Interviewer: The target is a ProQ/FINO family protein from an unclassified Ensifer, possibly a single domain: MRDRPSPTRAFKGSSGQVLAREKDVSRGAAINELLTRRIAVLPANVGDPIQPFALGLWKEIRCLLKPELSVSTLRKATGCYVYSRGYQLAMAQPGSVRYDINGLPVETVSDNDRLSAQIIHARLRTGSTRKTP

The starting design is a 64-residue minibinder: QSIEEIIRDMIIEMLGLRGLGWDEEDERELKEDFIRKAREQGVSEEEALRMADYVMRLLKRLAQ

Co-folded model of the target and the binder:
């Protein structure tokens, strides 16, 4: 029992990173399972940083789709990962950075994209309380 | 898969991937995929086209 995982919230605000929880890892794994190889930008374990995608990364991910699988399946898995609380919170952090497919930083998230992520994250957090649409 | 779920997936896919290299080809493919899935659920081709056009217009307004 000494090493049981803590059910704490994802770390936010510190050093501009948000750390993956179980659902973030699961969403990342759902993407990696569809690809001919795993990509380092996705969190592999609880506690790994959630790394905002570089502009244009969807096309790179799409190129790795296993030939027997449909783009529709990959699009859904990738959309679910990006349109999640953890990802949007990571985008929303002051000083947030975008990462290439190898998990290497390439540029800062623009002020407009950071603001959009703040709005989306607030909506995703509010929606989880089951408020009327 | 219900038509509501198909619409929800379309929304998540477009809103999630815009700005990450999403272009007109991706939009066309998403629309075609929506129509195929809707027809699999018994929706006529004509109605599936109208639904796809409506949802795409709504999403483009939200993406402003």
């Amino acid at each position: 029992m000494r090493d049981r995982p803590s059910p704490t919230r994802a770390f936010k605000g510190s050093s501009g990173q948000v750390l993956a929880r179980e659902k973030d890892v699961s969403r990342g794994a759902a993407i990696n399972e569809l690809l001919t190889r795993r990509i380092a930008v996705l969190p592999a374990n609880v506690g790994d940083p959630i790394q905002p995608f570089a502009l244009g990364l969807w096309k790179e991910i799409r190129c790795l789709l296993k030939p027997e699988l449909s783009v529709s399946t990959l699009r859904k898995a990738t959309g679910c990962y990006v349109y999640s609380r953890g990802y949007q919170l990571a985008m929303a952090q002051p000083g947030s950075v975008r990462y290439d497919i190898n998990g290497l930083p390439v540029e800062t998230v623009s002020d407009n994209d950071r603001l959009s992520a703040q709005i989306i994250h607030a909506r995703l957090r509010t929606g989880s309380t089951r408020k009327t649409p | 898969q219900s038509i509501e779920e198909i619409i929800r997936d379309m929304i998540i896919e477009m809103l999630g991937l815009r700005g990450l290299g999403w272009d007109e080809e991706d939009e066309r493919e998403l629309k075609e995929d929506f129509i195929r899935k809707a027809r699999e659920q018994g929706v006529s081709e004509e109605e599936a086209l109208r639904m796809a056009d409506y949802v795409m217009r709504l999403l483009k307004r939200l993406a402003q």

What is the site like?

Designer: The target offers a nonpolar patch around Phe53, Trp58, Val82 and Tyr83, alongside positively charged Lys59, Arg62, Arg75 and Lys76. The binder meets it with its first two helices and their connecting loop. All structures and outcomes here are computed predictions, and experiments might show otherwise. Each variant is compared with the template, the best design so far.

Interviewer: What should proline in place of Glu13, glycine in place of Leu17 and glutamate in place of Asp23 do to binding?

Designer: Weaken it greatly, the predictions say, leaving no reliable pose. In the template, Glu13 forms a salt bridge with target Arg75, and Leu17 rests against target Trp58, Arg75 and Thr78. Proline and glycine may also destabilize the first helix, but the three effects can't be separated.

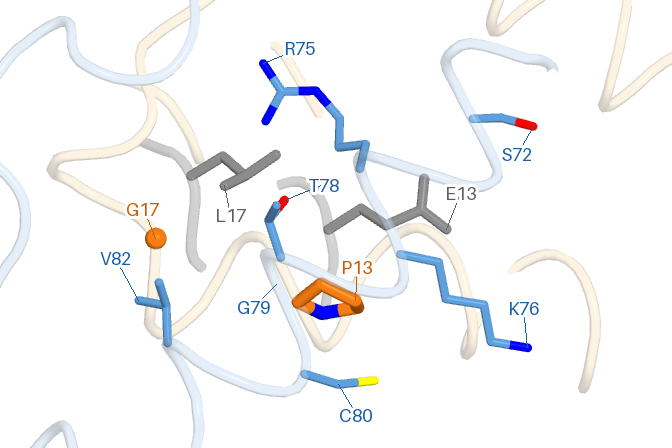
Proline at 13 and glycine at 17 near target Arg75, Lys76 and Thr78, with old side chains gray, new ones orange and target residues blue. Only one of the repeated predictions is pictured each time, with dashes for its possible hydrogen bonds; some don't hold up in repeat predictions, and the text doesn't count them.

Interviewer: Does glutamine in place of Leu20 reduce affinity?

Designer: Yes, predicted affinity falls. This loop residue keeps target Phe53 but loses Val82 and its backbone hydrogen bonds to target Leu57 and Trp58. A polar amide probably suits this greasy patch poorly.

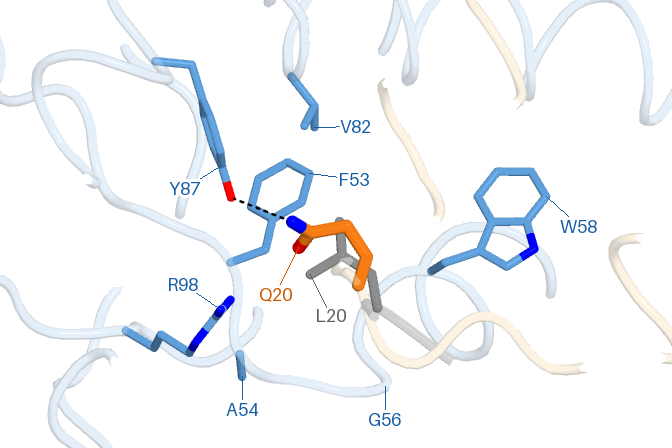
Glutamine in place of Leu20, near target Phe53, Trp58 and Val82.

Interviewer: Were the binder to carry threonine in place of Asp23, how would it fare?

Designer: Likely worse than the template. The loop's salt bridge to target Lys59 disappears, and neutral threonine finds no lasting contact.

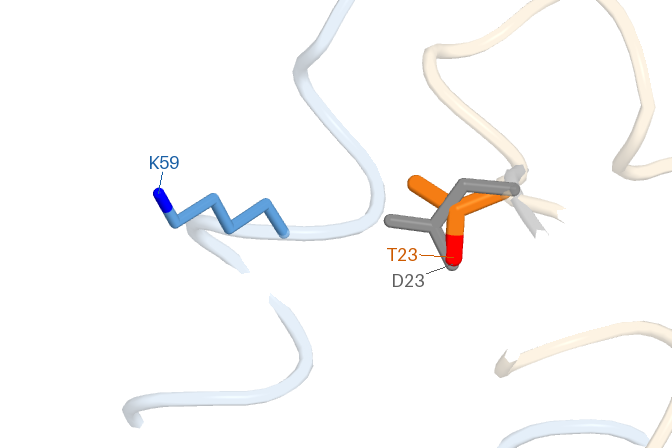
Threonine in place of Asp23, near target Lys59.

Interviewer: What do you expect from that threonine plus isoleucine in place of Leu30 and glutamate in place of the binder's Leu62?

Designer: Weaker predicted binding. The bridge to target Lys59 goes again, as do two backbone bonds from binder Leu20. Isoleucine still touches target Arg75, while position 62, in the third helix, stays unengaged. Threonine may account for the decline.

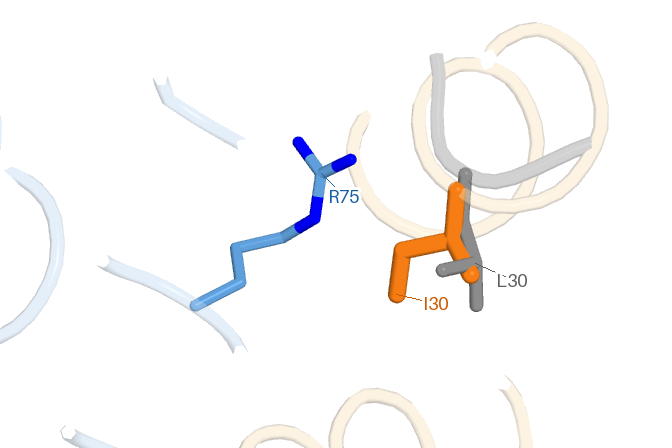
Isoleucine in place of Leu30, near target Arg75.

Interviewer: Do arginine in place of Glu13, lysine in place of Glu25 and asparagine in place of Asp26 reduce affinity?

Designer: Yes, sharply in the prediction, with no dependable placement. Three acids go, including Asp26, which bridges target Lys59 and Arg62 from the second helix. The added positive charges probably repel this site.

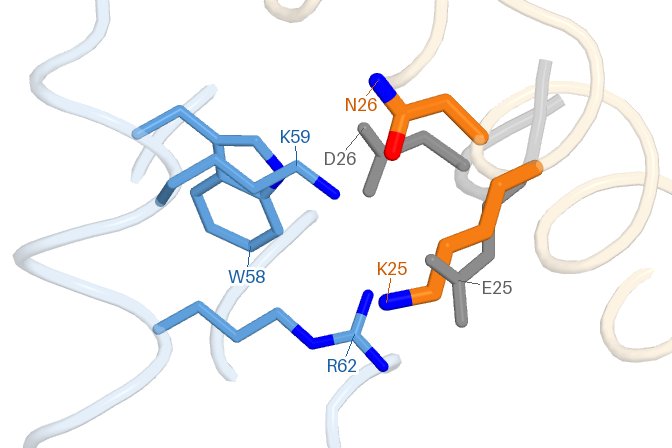
Asparagine at 26 and lysine at 25, overlaid on the template's pose near target Trp58, Lys59 and Arg62.

Interviewer: How would the binder fare with valine in place of Ile12, glycine in place of Asp26 and tyrosine in place of Asp33?

Designer: Likely far worse, and its docking is uncertain. Ile12 normally lies against target Gly79 and Tyr83, and the aspartates pair with target Lys59, Arg62 and Arg75. Losing those pairs is a plausible cause.

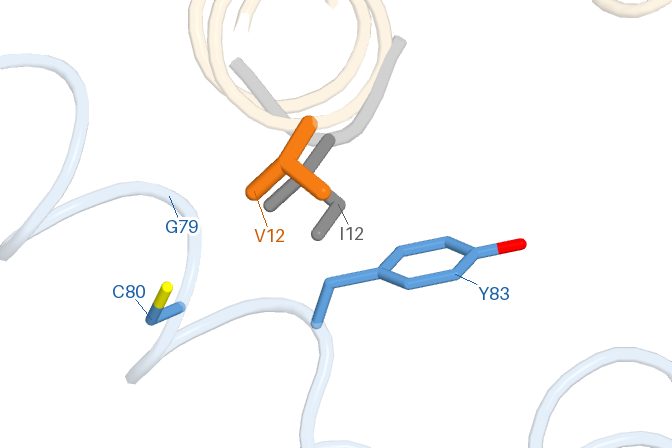
Valine in place of Ile12, overlaid on the template's pose near target Gly79, Cys80 and Tyr83.

Interviewer: What should arginine in place of Glu13 do alone?

Designer: Greatly weaken predicted binding; no convincing complex emerges. A positive side chain replaces an acid lying against target Arg75 and Lys76, presumably turning attraction into repulsion.

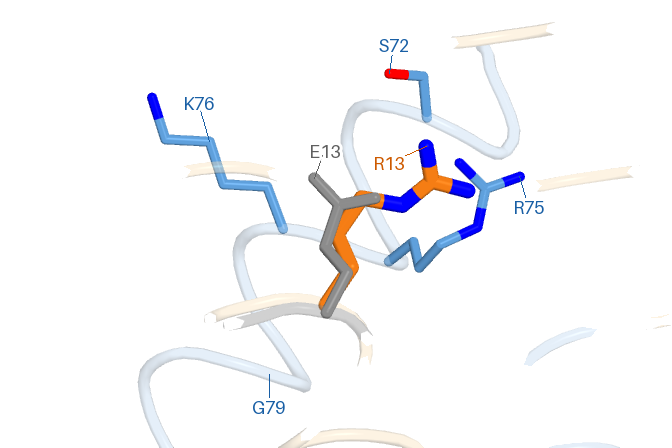
Arginine in place of Glu13, overlaid on the template's pose near target Arg75 and Lys76.

Interviewer: Does tyrosine in place of Leu20 reduce affinity?

Designer: No, predicted affinity stays about level, and the template keeps leucine. The ring adds packing against target Leu57 and Trp58, but the backbone bonds to both go. Salt bridges also shift elsewhere, so gains and losses may cancel.

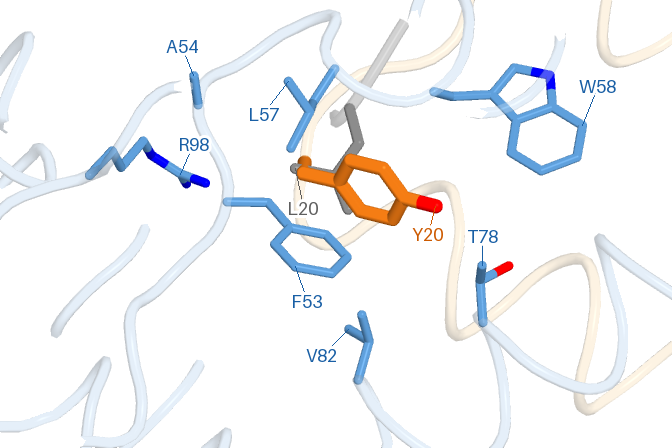
Tyrosine in place of Leu20, near target Phe53, Leu57, Trp58 and Val82.

Interviewer: How would a variant fare with methionine in place of Gly19, glutamate in place of Gly21 and glutamine in place of Asp33?

Designer: Likely far worse, without a trustworthy pose. Both glycines only graze the target around Gly56, but may let the loop turn tightly. Glutamine also removes a charge partner for target Arg75.

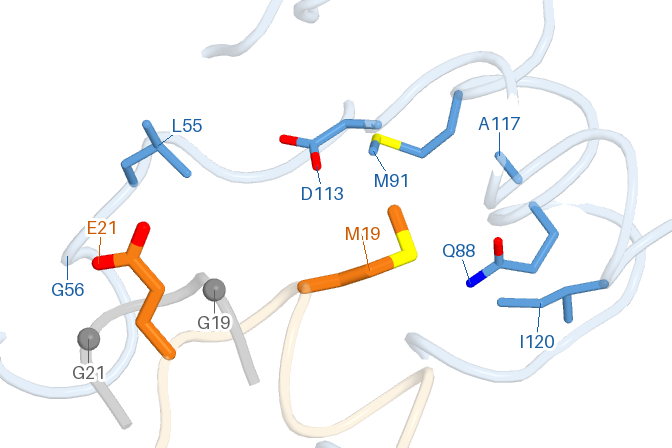
Methionine at 19 and glutamate at 21, near target Leu55 and Gly56.

Interviewer: What do you expect from leucine in place of Glu25, alanine in place of Asp26 and tyrosine in place of Lys37?

Designer: Much weaker predicted binding, with no clear placement. Alanine can't reproduce Asp26's salt bridges or its hydrogen bond to target Trp58. Replacing Lys37, which bonds to target Ser72, may contribute too.

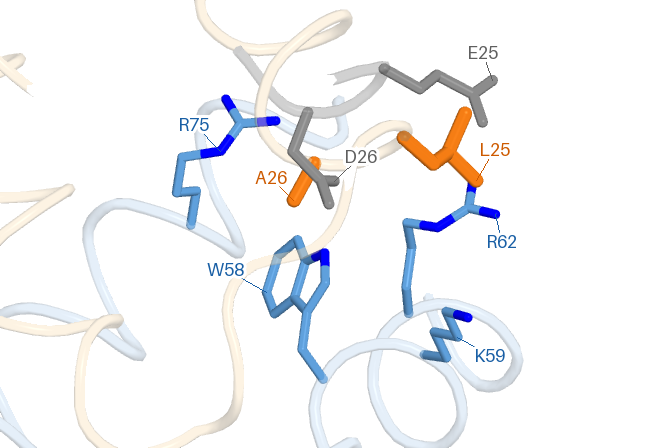
Alanine at 26 and leucine at 25, near target Trp58, Lys59 and Arg62.

Interviewer: Does arginine in place of Glu29 reduce affinity?

Designer: Yes, modelled affinity drops steeply, and the pose becomes unreliable. This second-helix glutamate pairs with target Arg62, which an arginine would probably repel.

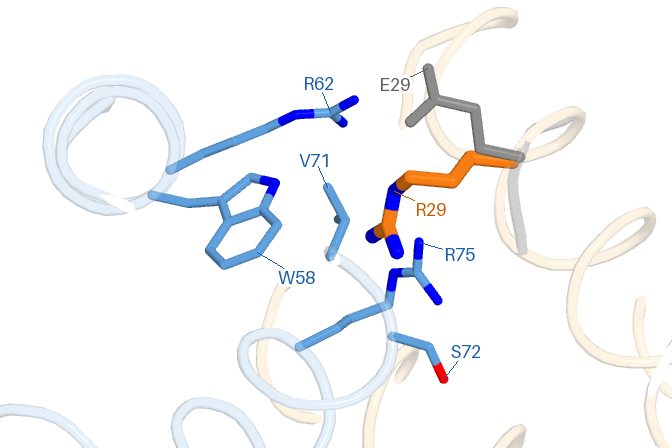
Arginine in place of Glu29, overlaid on the template's pose near target Arg62 and Arg75.

Interviewer: Were the binder to carry threonine in place of Asp9, how would it compare?

Designer: Likely worse. The first helix loses its salt bridge to target Lys76. Elsewhere, target Arg75 trades binder Asp33 for Glu29, apparently without making up the loss.

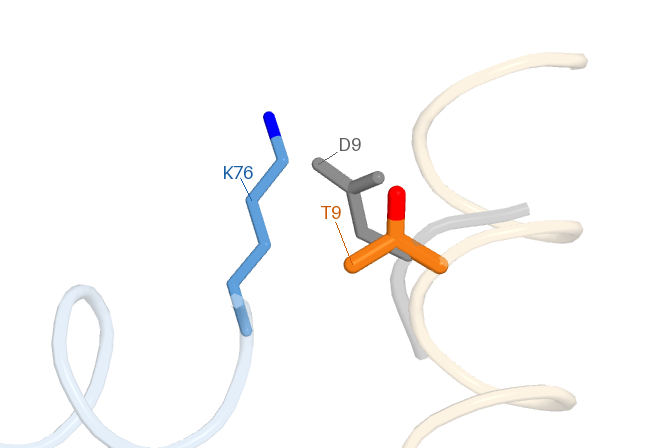
Threonine in place of Asp9, near target Lys76.

Interviewer: What should tryptophan in place of Ile12, glycine in place of Leu20 and glutamine in place of Leu30 do?

Designer: Severely weaken predicted binding, leaving the docking unresolved. Three nonpolar contacts change together: tryptophan may crowd target Gly79, glycine offers target Phe53 no side chain, and glutamine may fit less well along target Arg75.

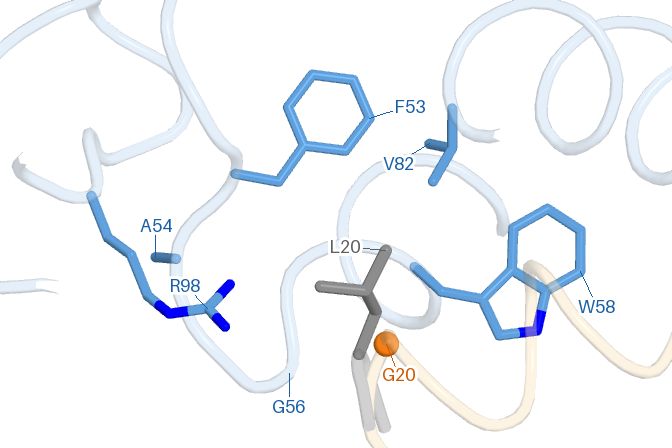
Glycine in place of Leu20, overlaid on the template's pose near target Phe53 and Val82.

Interviewer: Does arginine in place of Asp33 reduce affinity?

Designer: Yes, it is predicted to. A hydrogen bond to target Ser72 survives, but the salt bridge to target Arg75 becomes a meeting of like charges. Binder Asp26 and Glu29 pick up that arginine, perhaps softening the loss.

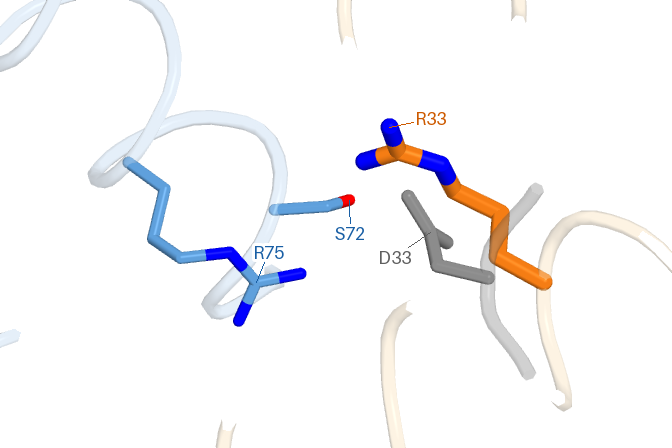
Arginine in place of Asp33, near target Ser72 and Arg75.

Interviewer: How would the binder fare with glutamate in place of Asp26?

Designer: Likely worse. The longer acid keeps its partners and also reaches target Arg75, while binder Leu30 loses its packing there. These contacts don't clearly explain the decline.

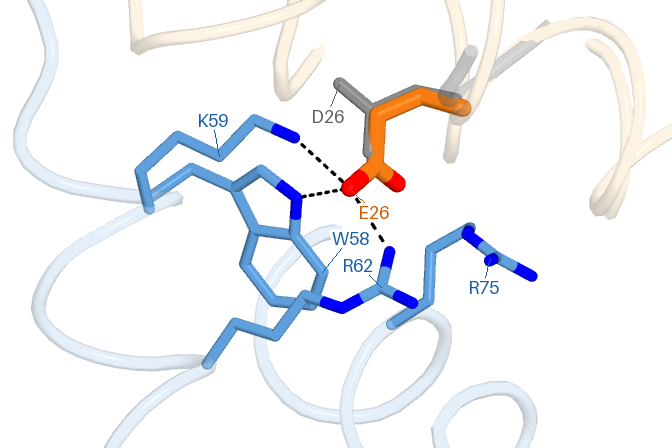
Glutamate in place of Asp26, near target Trp58, Lys59, Arg62 and Arg75.

Interviewer: What would methionine in place of Trp22 do to binding, if anything?

Designer: Next to nothing is predicted, so tryptophan stays. This loop position gives up packing against target Arg75 and merely brushes target Trp58, suggesting the large ring is dispensable.

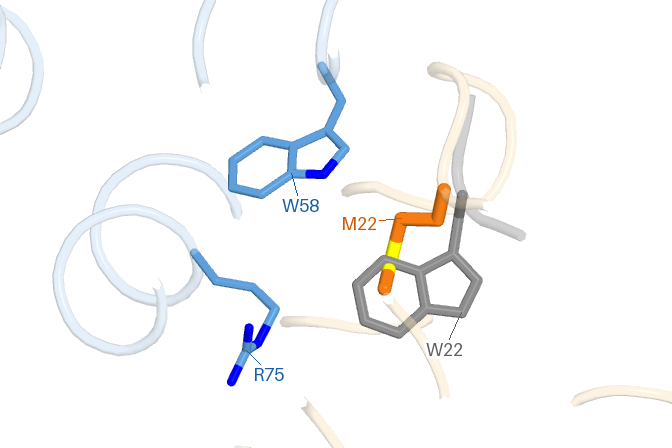
Methionine in place of Trp22, near target Trp58 and Arg75.

Interviewer: Do alanine in place of Glu13, glutamate in place of Asp26 and arginine in place of Lys37 reduce affinity?

Designer: Yes, computed affinity falls. Binder positions 13 and 33 lose their bridges to target Arg75, position 26 loses target Lys59 and Arg62, and position 37 no longer bonds to target Ser72. The cost may be shared.

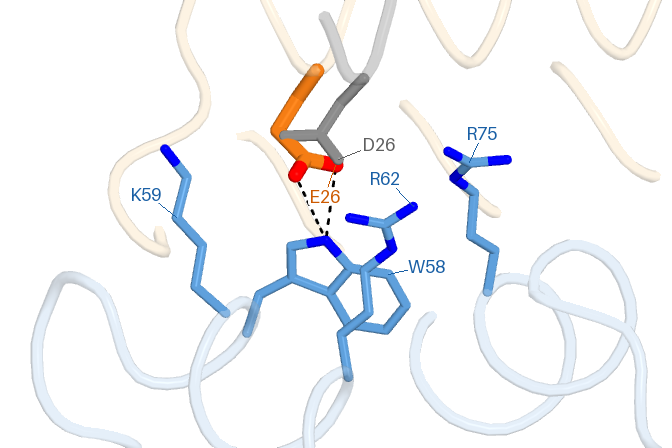
Glutamate in place of Asp26, with target Trp58, Lys59, Arg62 and Arg75.

Interviewer: Were the binder to carry phenylalanine in place of Trp22, how would it fare?

Designer: Likely better, and this variant becomes the template. Phenylalanine keeps the contact with target Arg75 and adds target Trp58. The smaller ring probably fits against both more snugly than tryptophan or flexible methionine.

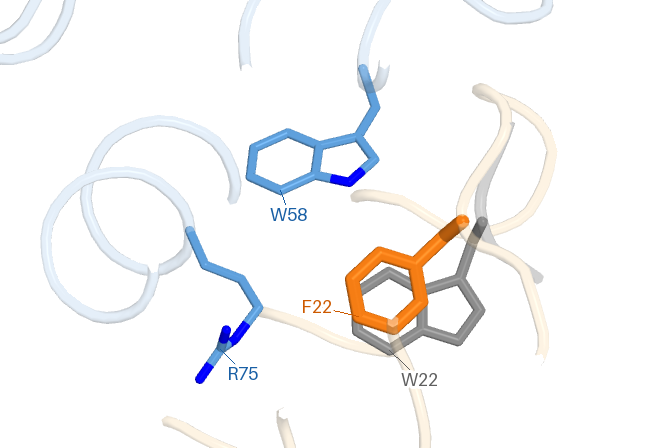
Phenylalanine in place of Trp22, near target Trp58 and Arg75.

Interviewer: On that template, what should arginine in place of Leu15, isoleucine in place of Leu20 and glutamate in place of Leu62 do?

Designer: Strengthen predicted binding, so all three mutations are kept. Arginine, in the first helix, still leans on target Tyr83. Isoleucine keeps target Phe53, trades Val82 for Trp58, and retains the backbone bonds to target Leu57 and Trp58, though not Gly56. Glutamate only skims target Arg123. Elsewhere, binder Ile12 shifts from target Tyr83 to Cys80. No single mutation can be credited.

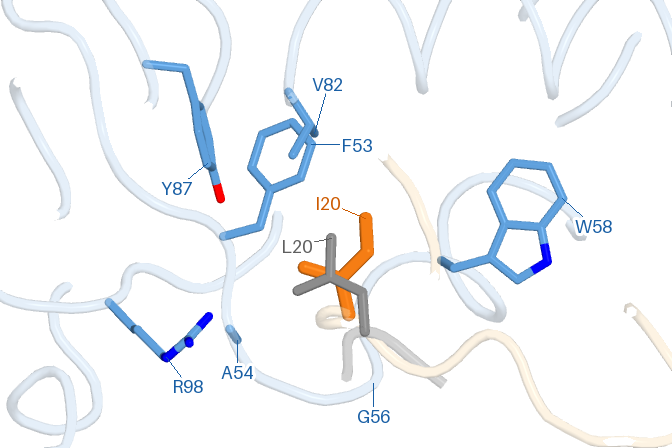
Isoleucine in place of Leu20, near target Phe53, Trp58 and Val82.

Interviewer: Which design is best overall?

Designer: The one carrying Arg15, Ile20, Phe22 and Glu62, predicted to be far better than the start, with a confidently modelled interface: QSIEEIIRDMIIEMRGLRGIGFDEEDERELKEDFIRKAREQGVSEEEALRMADYVMRLLKREAQ

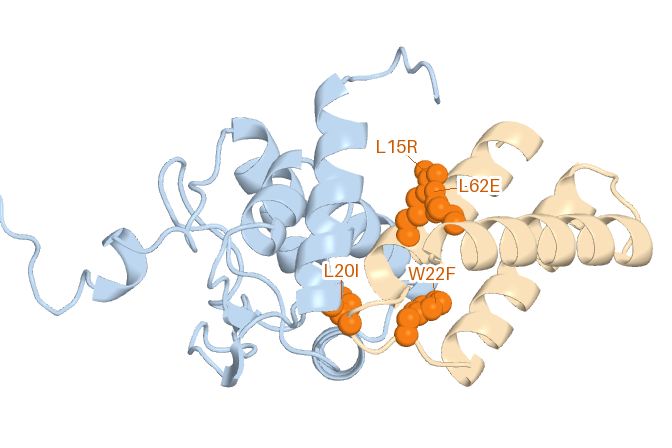
The final complex, with the target pale blue, the binder pale orange and side chains changed from the start as orange spheres.

Interviewer: So what does this target want from a binder?

Designer: The predictions favor acids facing its positive residues: binder Asp9 for target Lys76, Glu13 and Asp33 for target Arg75, and Asp23, Asp26 and Glu29 for target Lys59 and Arg62. Length matters too, since aspartate beats glutamate at 26.

They also favor nonpolar packing from binder Ile12, Leu17 and Leu30, although those positions change only in combination. The loop does best with phenylalanine at 22 and a hydrophobic residue at 20, whose backbone bonds to target Leu57 and Trp58. The things to avoid are arginine at 13, 29 or 33, loss of the acid at 9 or 23, and glutamine at 20, and, less certainly, helix breakers in the first helix or replacements for the loop's glycines at 19 and 21.